The target is a Bet v I/Major latex protein domain-containing protein from asterids.

Target sequence: MGAITVTEEFTSPISALRLFKALILDADNLIPKIAPQAIKNVEKIEGDGGPGTIKQMNFAEGSEFKYVKHRIDALDKENMSYSYTLIEGDALMNILESISYEIKIESTPEGGTKGKNTSTYNTKPGVEIKEEDIKAGKEKAAGVFKAVEAYLLANPDAYVN

Starting minibinder sequence: SPSESAIEEFNEEMRELRRELRRLRKRLKRLRANGNGDDDDEEEIAEVLREMLVVAIGLAELF

Folding the sequences together gives this model.
């Protein structure tokens, strides 16, 4: 059993507060609304929205890749950080035990956002994966972030309060 | 509109990744059904599993 940790940085012209509200606090409603052909819905299986909450994201169509289930590990609205763990779903491929994410964002002097996403891939016993494969997968990542960013740019009054 | 274009691009990327995963799953099934357990078979299976993981990360990641 091993763990591989990858950190990626990102930036956005969207303010940190708007981005945190849209992508982290209200993602369950926003993402299926803007991309229903890709993401069917997000269901809260257990919990109240804080640490320990279990959520299931159901993908649109297909028996091949149906869902992912994650647990909220920490949510800090004041410091704009969020940690969660993918605990079940097709993305684990019977290769991984889990994937843990830590996201921290902060405002830039220009009024935008800079942030970090630290991901830890925990492998099943006897399984080895390479950091380069993880990075290749992240480069193939569908653009949920870019879709949310585009929505916020097109809707300047969304998530401003 | 720019947001509609970005959303359509996201939807198309998701469809393409799902198609690729389907192709890889079929290839893996054939390799396991037809394999004789030698080193070439094991290496090819490992490569397909790597490609499947890459695609699965692409489908599941938010950032």
């Amino acid at each position: 059993m091993g763990a591989i940790t990858v950190t990626e940085e990102f930036t956005s012209p969207i303010s940190a507060l708007r981005l945190f509200k849209a992508l982290i606090l209200d993602a369950d409603n926003l993402i299926p609304k803007i991309a229903p052909q890709a993401i069917k819905n997000v269901e809260k299986i257990e919990g109240d929205g804080g640490p320990g909450t279990i959520k299931q994201m159901n993908f649109a169509e297909g028996s091949e890749f149906k869902y992912v289930k994650h647990r909220i590990d920490a949510l800090d609205k004041e410091n704009m950080s969020y940690s969660y763990t993918l605990i079940e779903g097709d993305a684990l491929m019977n290769i991984l035990e889990s994937i843990s994410y830590e996201i921290k964002i902060e405002s830039t002097p220009e009024g935008g956002t800079k942030g970090k996403n630290t991901s830890t891939y925990n492998t099943k016993p006897g399984v080895e994966i390479k950091e380069e494969d993880i990075k290749a997968g992240k480069e193939k990542a569908a653009g949920v972030f870019k879709a949310v960013e585009a929505y916020l740019l097109a809707n300047p009054d969304a998530y401003v309060n | 509109s720019p947001s509609e274009s970005a959303i359509e691009e996201f939807n198309e990327e998701m469809r393409e990744l799902r198609r690729e995963l389907r192709r890889l799953r079929k290839r893996l099934k054939r390799l396991r059904a037809n394999g004789n357990g030698d080193d070439d078979d094991e290496e090819e299976i490992a490569e397909v599993l790597r490609e499947m993981l890459v695609v699965a990360i692409g489908l599941a990641e938010l950032f």

Every structure described here, and every gain, loss or tie in binding, is a computational estimate rather than a measurement.

## Trial 1: Ser1 and Asn36

Introducing Ser1 to Asn and Asn36 to Asp into the binder leaves its predicted affinity about unchanged. Both are loop positions with no lasting contact with the target before or after, which likely explains the tie. The starting design remains the running best.

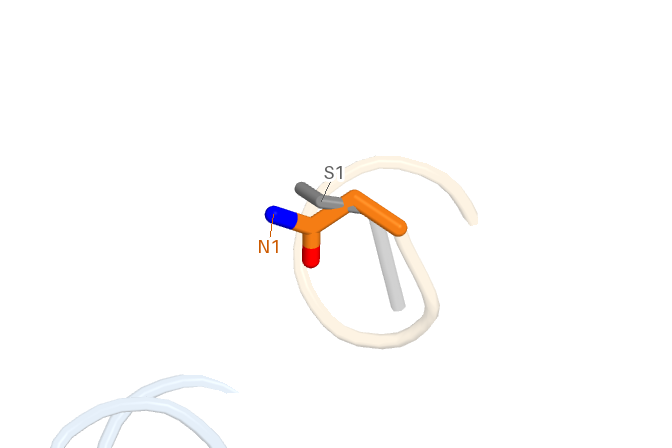
Ser1 to Asn, with no target residue near enough to draw; in the close-ups, old side chains are gray, new ones orange and target residues blue. Only one of the repeated predictions is pictured each time, with dashes for its possible hydrogen bonds; the text goes by what most predictions agree on, which may be fewer bonds.

## Trial 2: Asn11

Where Asn11 to Glu is made in the first helix, the binder's predicted affinity climbs. Asn11 touches only target Gln37. The longer Glu also lies against target Ala35 and Ala38 and hydrogen bonds to the Gln37 backbone. A closer fit to this loop may contribute, though contacts also shift around binder Phe63, so the cause is uncertain. Glu11 joins the running best.

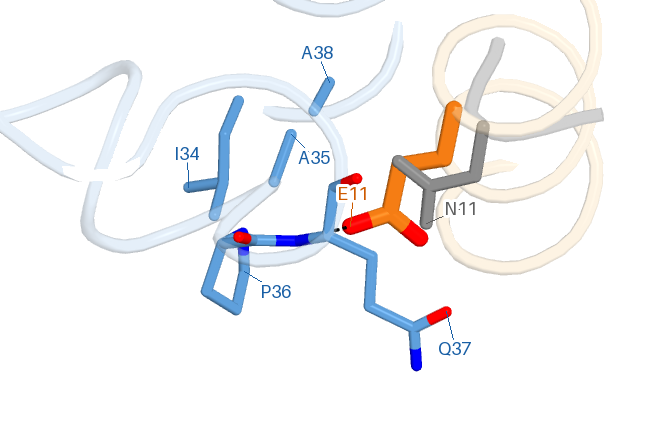
Asn11 to Glu beside target residues Ile34 through Ala38.

## Trial 3: Ser3

The Ser3 to Val variant is predicted to bind much like the running best. Ser3, early in the first helix, rests on target Ala150, and the more hydrophobic Val also reaches Tyr151 and Ala154. Elsewhere, the salt bridge from binder Glu20 to target Lys140 disappears, perhaps offsetting the added packing. Ser3 stays.

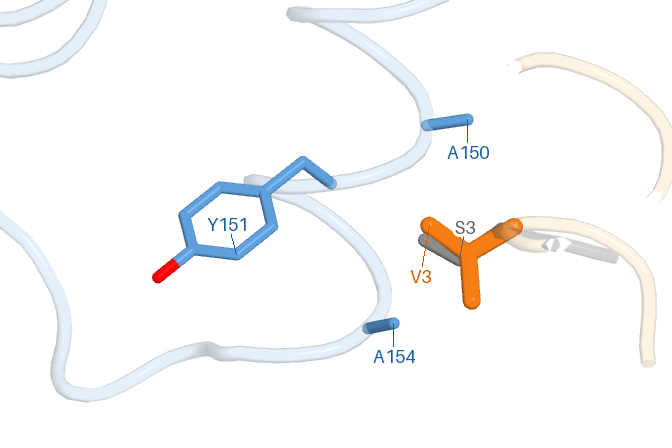
Ser3 to Val with target Ala150, Tyr151 and Ala154.

## Trial 4: Arg50 and Glu61

Predicted affinity following Arg50 to Gln and Glu61 to Phe turns out lower. In the second helix, Gln50 replaces the arginine's salt bridge to target Asp133 with a hydrogen bond. In the binder's tail, Phe61 still touches target Lys138 and Ala141, but loses the glutamate's salt bridge to Lys138 and its contact with Tyr101. Lost charge pairing is a plausible cause, though neither mutation can be blamed alone. Both are dropped.

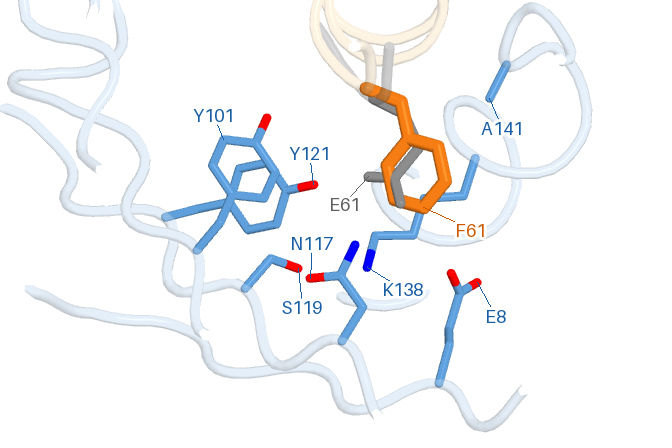
Glu61 to Phe among target residues including Tyr101, Lys138 and Ala141.

## Trial 5: Glu13 and Arg22

Glu13 to Arg with Arg22 to Tyr, both in the first helix, is a probable improvement in predicted binding. Arg13 touches target Ala142 just as Glu did, while Tyr22 gives up the arginine's contact with target Glu64 and finds no stable replacement. Binder Arg18 gains a hydrogen bond to the backbone of target Ala60. The mutated residues' own contacts do not explain the gain, and their effects cannot be separated. Both are carried forward.

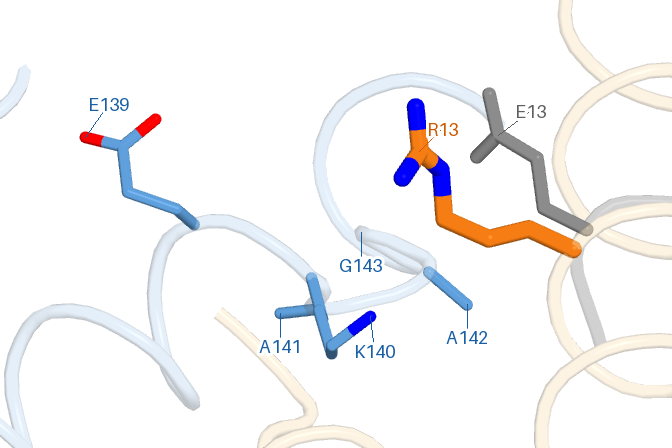
Glu13 to Arg beside target residues Glu139 through Gly143.

## Trial 6: Phe63

Introducing Phe63 to Pro at the binder's C-terminus increases its predicted affinity. Phe63 sits against target Leu23, Tyr84 and Ile103, whereas Pro keeps Leu23 and meets Ile31 and Val144 instead.

Other binder residues adjust too. Gly58 forms a backbone-to-backbone hydrogen bond with target Gly137, Leu59 meets target Phe59, and Arg18 reaches target Ser63, while Glu61 lets go of target Tyr101. Proline's compact, nonpolar ring may suit this hydrophobic patch while letting the preceding segment settle more snugly. Pro63 joins the running best.

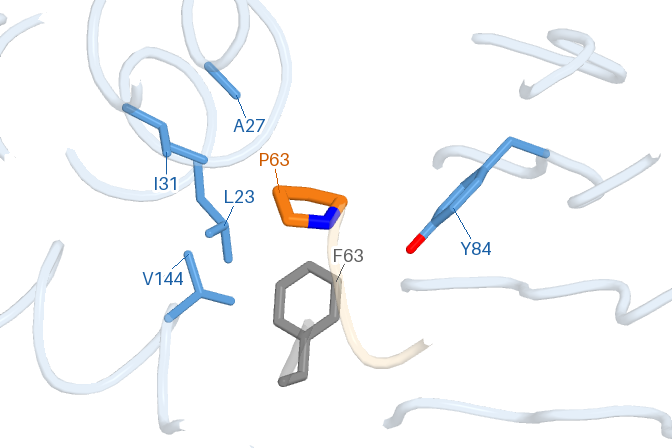
Phe63 to Pro, with the old binder overlaid on the new pose, near target Leu23, Ile31, Tyr84 and Val144.

## Trial 7: Ala6

Where Ala6 to Pro is made, predicted affinity is preserved. Ala6, in the first helix, only grazes target Lys146, Ala147 and Ala150. Pro settles against Ala150, but binder Ser3 loses that same partner and binder Ile7 loses target Ala35. This looks like an exchange of contacts with little net effect, and Ala6 stays.

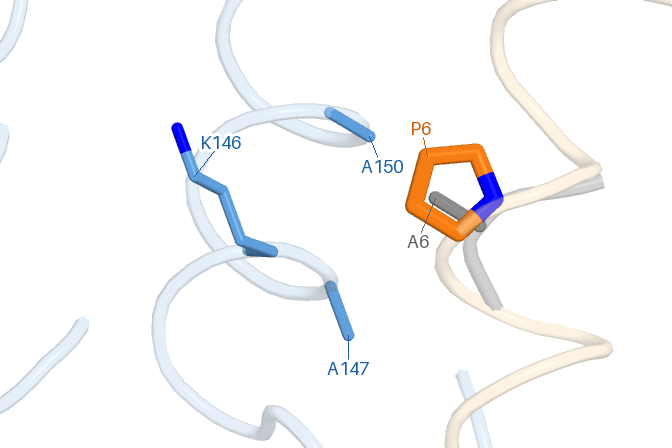
Ala6 to Pro near target Lys146, Ala147 and Ala150.

## Trial 8: Arg18

For the Arg18 to Met variant, the modelled interface binds about as well as the running best. From the first helix, Arg18 lies against target Phe59 and Ser63 and hydrogen bonds to the backbones of Ala60 and Phe65. Met keeps only the Phe59 contact. Other packing along the helix shifts, with binder Ile7 reaching target Ala150 and Tyr151, so the hydrogen bonds appear dispensable or compensated. Arg18 stays.

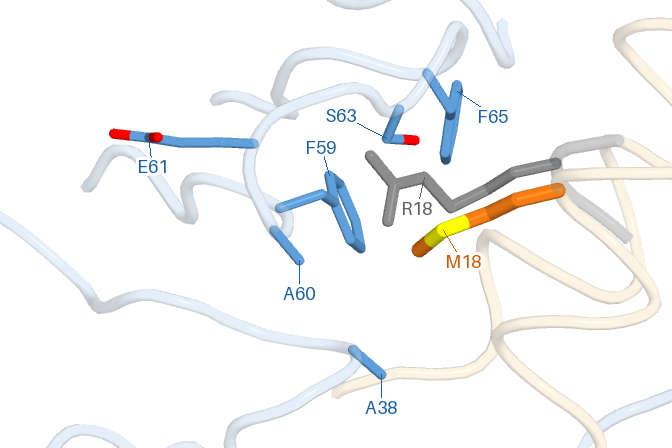
Arg18 to Met with target Phe59, Ala60, Ser63 and Phe65.

## Trial 9: Lys29

Predicted affinity following Lys29 to Arg is essentially unchanged. The mutation keeps a positive charge late in the first helix, where neither side chain steadily engages the target, so it probably has little to act on. Lys29 stays.

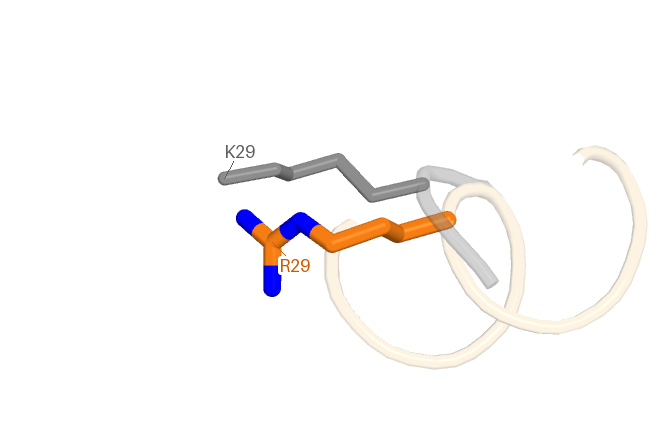
Lys29 to Arg, with no target residue near enough to draw.

## Trial 10: Glu11

Glu11 to Lys is a probable wash for predicted binding. Lys still lies against target Ala35 and Gln37, but loses Ala38 and the hydrogen bond to the Gln37 backbone. Since reversing the charge is tolerated, neither the negative charge nor that bond seems essential in this design. Glu11 stays.

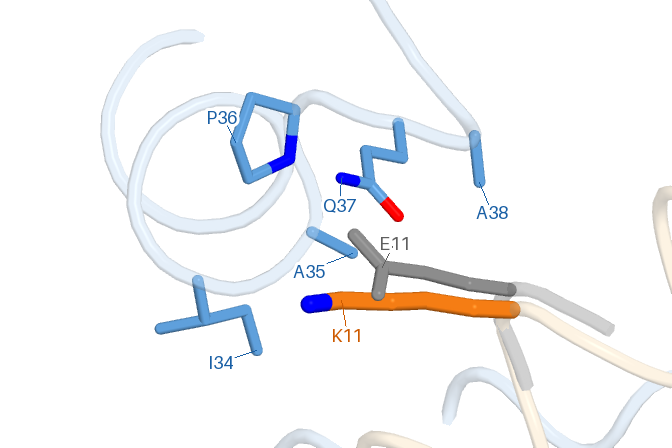
Glu11 to Lys beside target residues Ile34 through Ala38.

## Trial 11: Leu53

Introducing Leu53 to Val into the second helix leaves predicted affinity about where it was. The shorter Val keeps target Ile129 and trades Leu96 for Ile95, while binder Leu21 picks up target Met93. This hydrophobic patch seems to accept either aliphatic side chain. Leu53 stays.

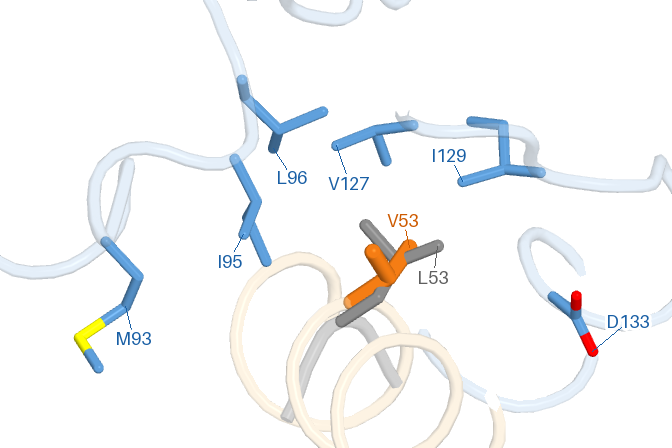
Leu53 to Val near target Met93, Ile95, Leu96 and Ile129.

## Trial 12: Leu59 and Leu62

Where Leu59 to Ile and Leu62 to Val are made together, predicted affinity holds steady. At the end of the second helix, Ile59 keeps target Phe59 and adds Phe65, which binder Tyr22 and Arg25 cease to touch. In the tail, Val62 keeps target Met57 but loses Phe59 and a backbone hydrogen bond to Tyr84. Both positions remain hydrophobic, which may be why the reshuffling is tolerated. The leucines stay.

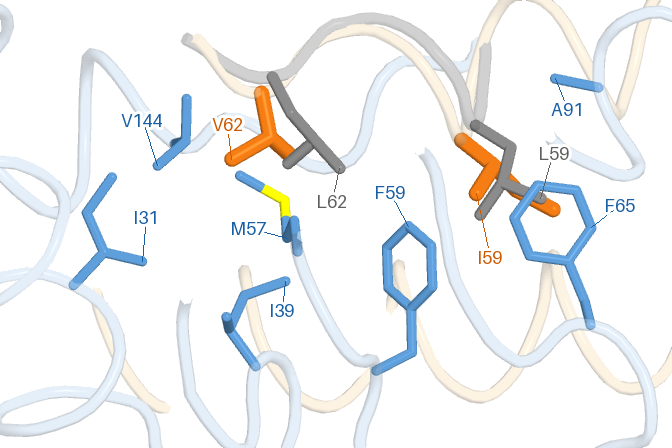
Leu59 to Ile and Leu62 to Val among target residues including Met57, Phe59 and Phe65.

## Trial 13: Gly58

The Gly58 to Val variant is predicted to bind far worse than the running best. Gly58 brings the second helix close enough for a backbone-to-backbone hydrogen bond with target Gly137. Val presses against target Gly137, Lys140 and Ala141, and that bond is lost. Target Lys140 also loses its packing with binder Leu17 and Val55 and its salt bridge to binder Glu20.

The branched side chain probably acts as a wedge where the helices need to approach closely, so its new contacts come at the expense of the surrounding fit. Gly58 stays.

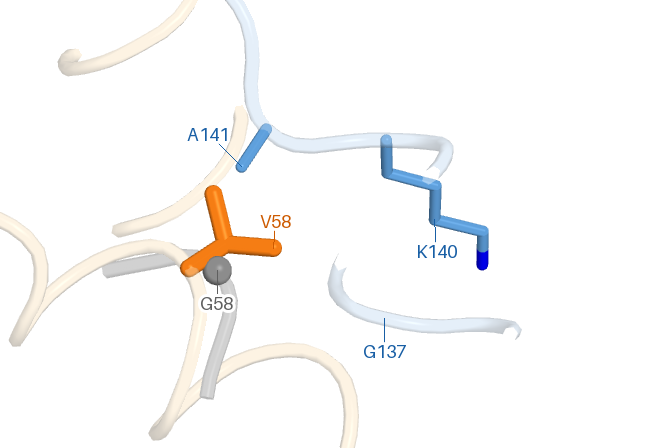
Gly58 to Val against target Gly137, Lys140 and Ala141.

## Trial 14: Glu9

Predicted affinity following Glu9 to Thr turns out much the same. Either side chain only brushes target Ala142 from the first helix, suggesting that the position contributes little. Binder Arg13 loses a hydrogen bond it has by now formed with the backbone of target Lys140, at no evident cost. Glu9 stays.

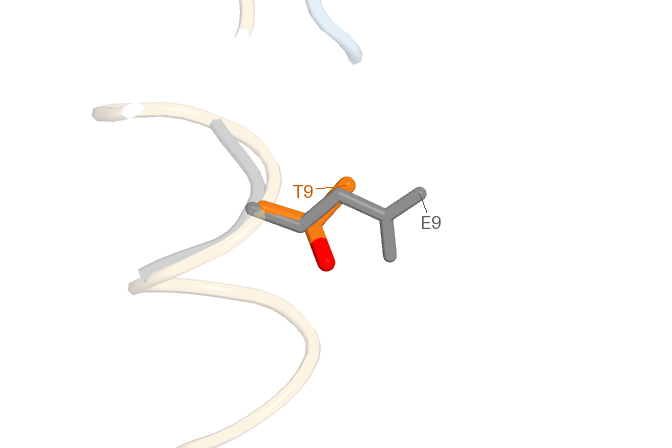
Glu9 to Thr, with no target residue near enough to draw.

## Trial 15: Arg50 and Pro63

Arg50 to Asn with Pro63 to Ser is a probable impairment, and a large one, in predicted binding. Asn50 hydrogen bonds to target Asp133, which the arginine lay against. Binder Ser63 leaves the proline's patch of target Leu23, Ile31 and Val144 and sits by Phe59 and Val68 instead. Binder Phe10 and Met14 both lose target Ala142.

A flexible, polar terminus may anchor the tail poorly. However, Arg50 is also replaced in the weakened variant of trial 4, so its loss could matter as well. Both mutations are dropped.

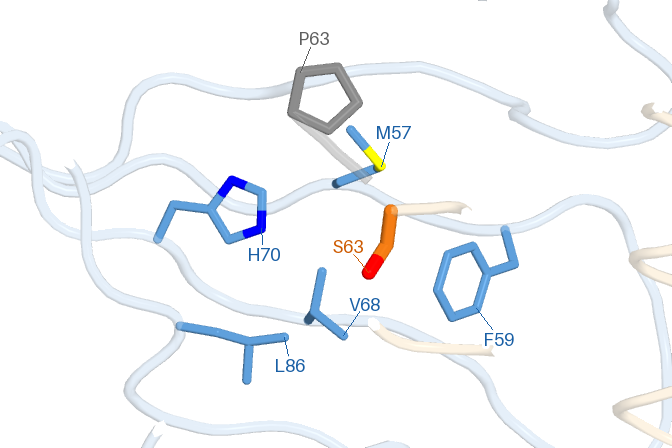
Pro63 to Ser, with the old binder overlaid on the new pose, near target Met57, Phe59, Val68, His70 and Leu86.

## Trial 16: Glu11 and Leu17

Introducing Glu11 to Ala and Leu17 to Met into the first helix leaves predicted affinity roughly unchanged. Ala11 retains only a touch on target Gln37, without the hydrogen bond, while Met17 extends the leucine's contact with target Lys140 to Ala141 and Ala142. One mutation may offset the other, or both may matter little. Neither is kept.

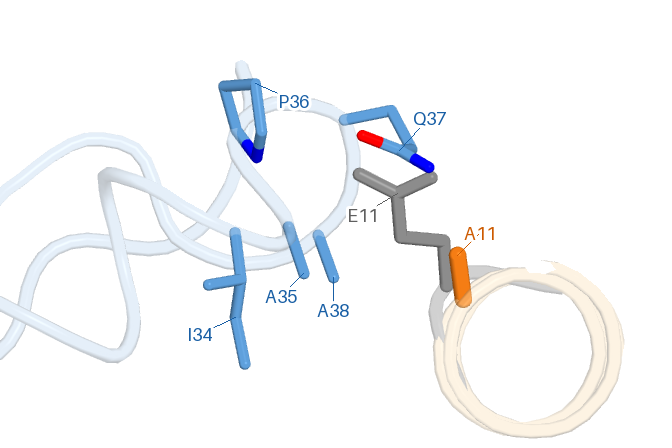
Glu11 to Ala beside target residues Ile34 through Ala38.

## The best design

The best design overall comes from trial 6 and carries Asn11 to Glu, Glu13 to Arg, Arg22 to Tyr and Phe63 to Pro. It is predicted to bind far better than the starting design, with a confidently modelled interface. In this model, binder Tyr22 does rest against target Glu64 and Phe65.

Final sequence: SPSESAIEEFEERMRELRRELYRLRKRLKRLRANGNGDDDDEEEIAEVLREMLVVAIGLAELP

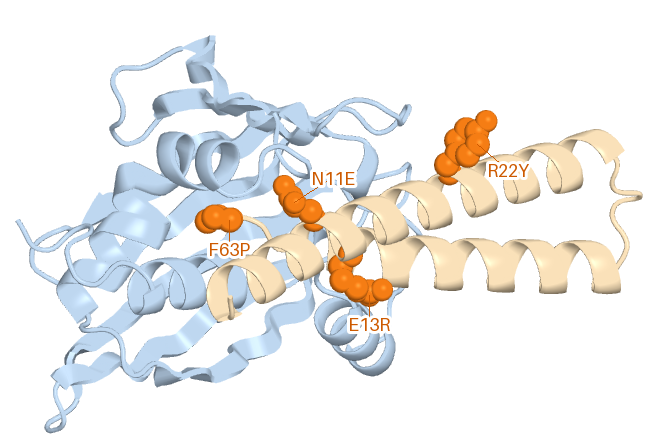
The whole final complex, with the target in pale blue, the binder in pale orange and the side chains that differ from the start as orange spheres.

## What this target wants

The predictions favor a largely hydrophobic interface built from both helices and the tail. In the first helix, binder Ile7, Phe10 and Met14 cover the target's Ile34 to Ala38 and Ala142 to Ala147 stretches, and binder Leu21 meets target Phe65. In the second, binder Met52, Leu53, Ala56 and Ile57 cover a surface that includes target Met93, Leu96, Ile129 and Ile134. Most of these are never mutated, so their importance is inferred from contacts. Similar aliphatic side chains are tolerated at binder positions 53, 59 and 62.

The clearest predicted preferences are for glycine at binder position 58, close against target Gly137, and for compact, nonpolar proline over phenylalanine at 63, by target Leu23, Ile31 and Val144. The predictions also favor keeping binder Arg50 by target Asp133, binder Glu61 by target Lys138, and the binder's Arg13 and Tyr22, although these are only tested in pairs. Glu improves on Asn at binder position 11, but Lys serves about as well as Glu.

Above all, the predictions argue against bulk at position 58. They also disfavor removing the charges at 50 and 61 together, or pairing Asn at 50 with Ser at 63. Extra contacts at the edge of the interface, as at binder positions 3 and 6, bring no predicted gain.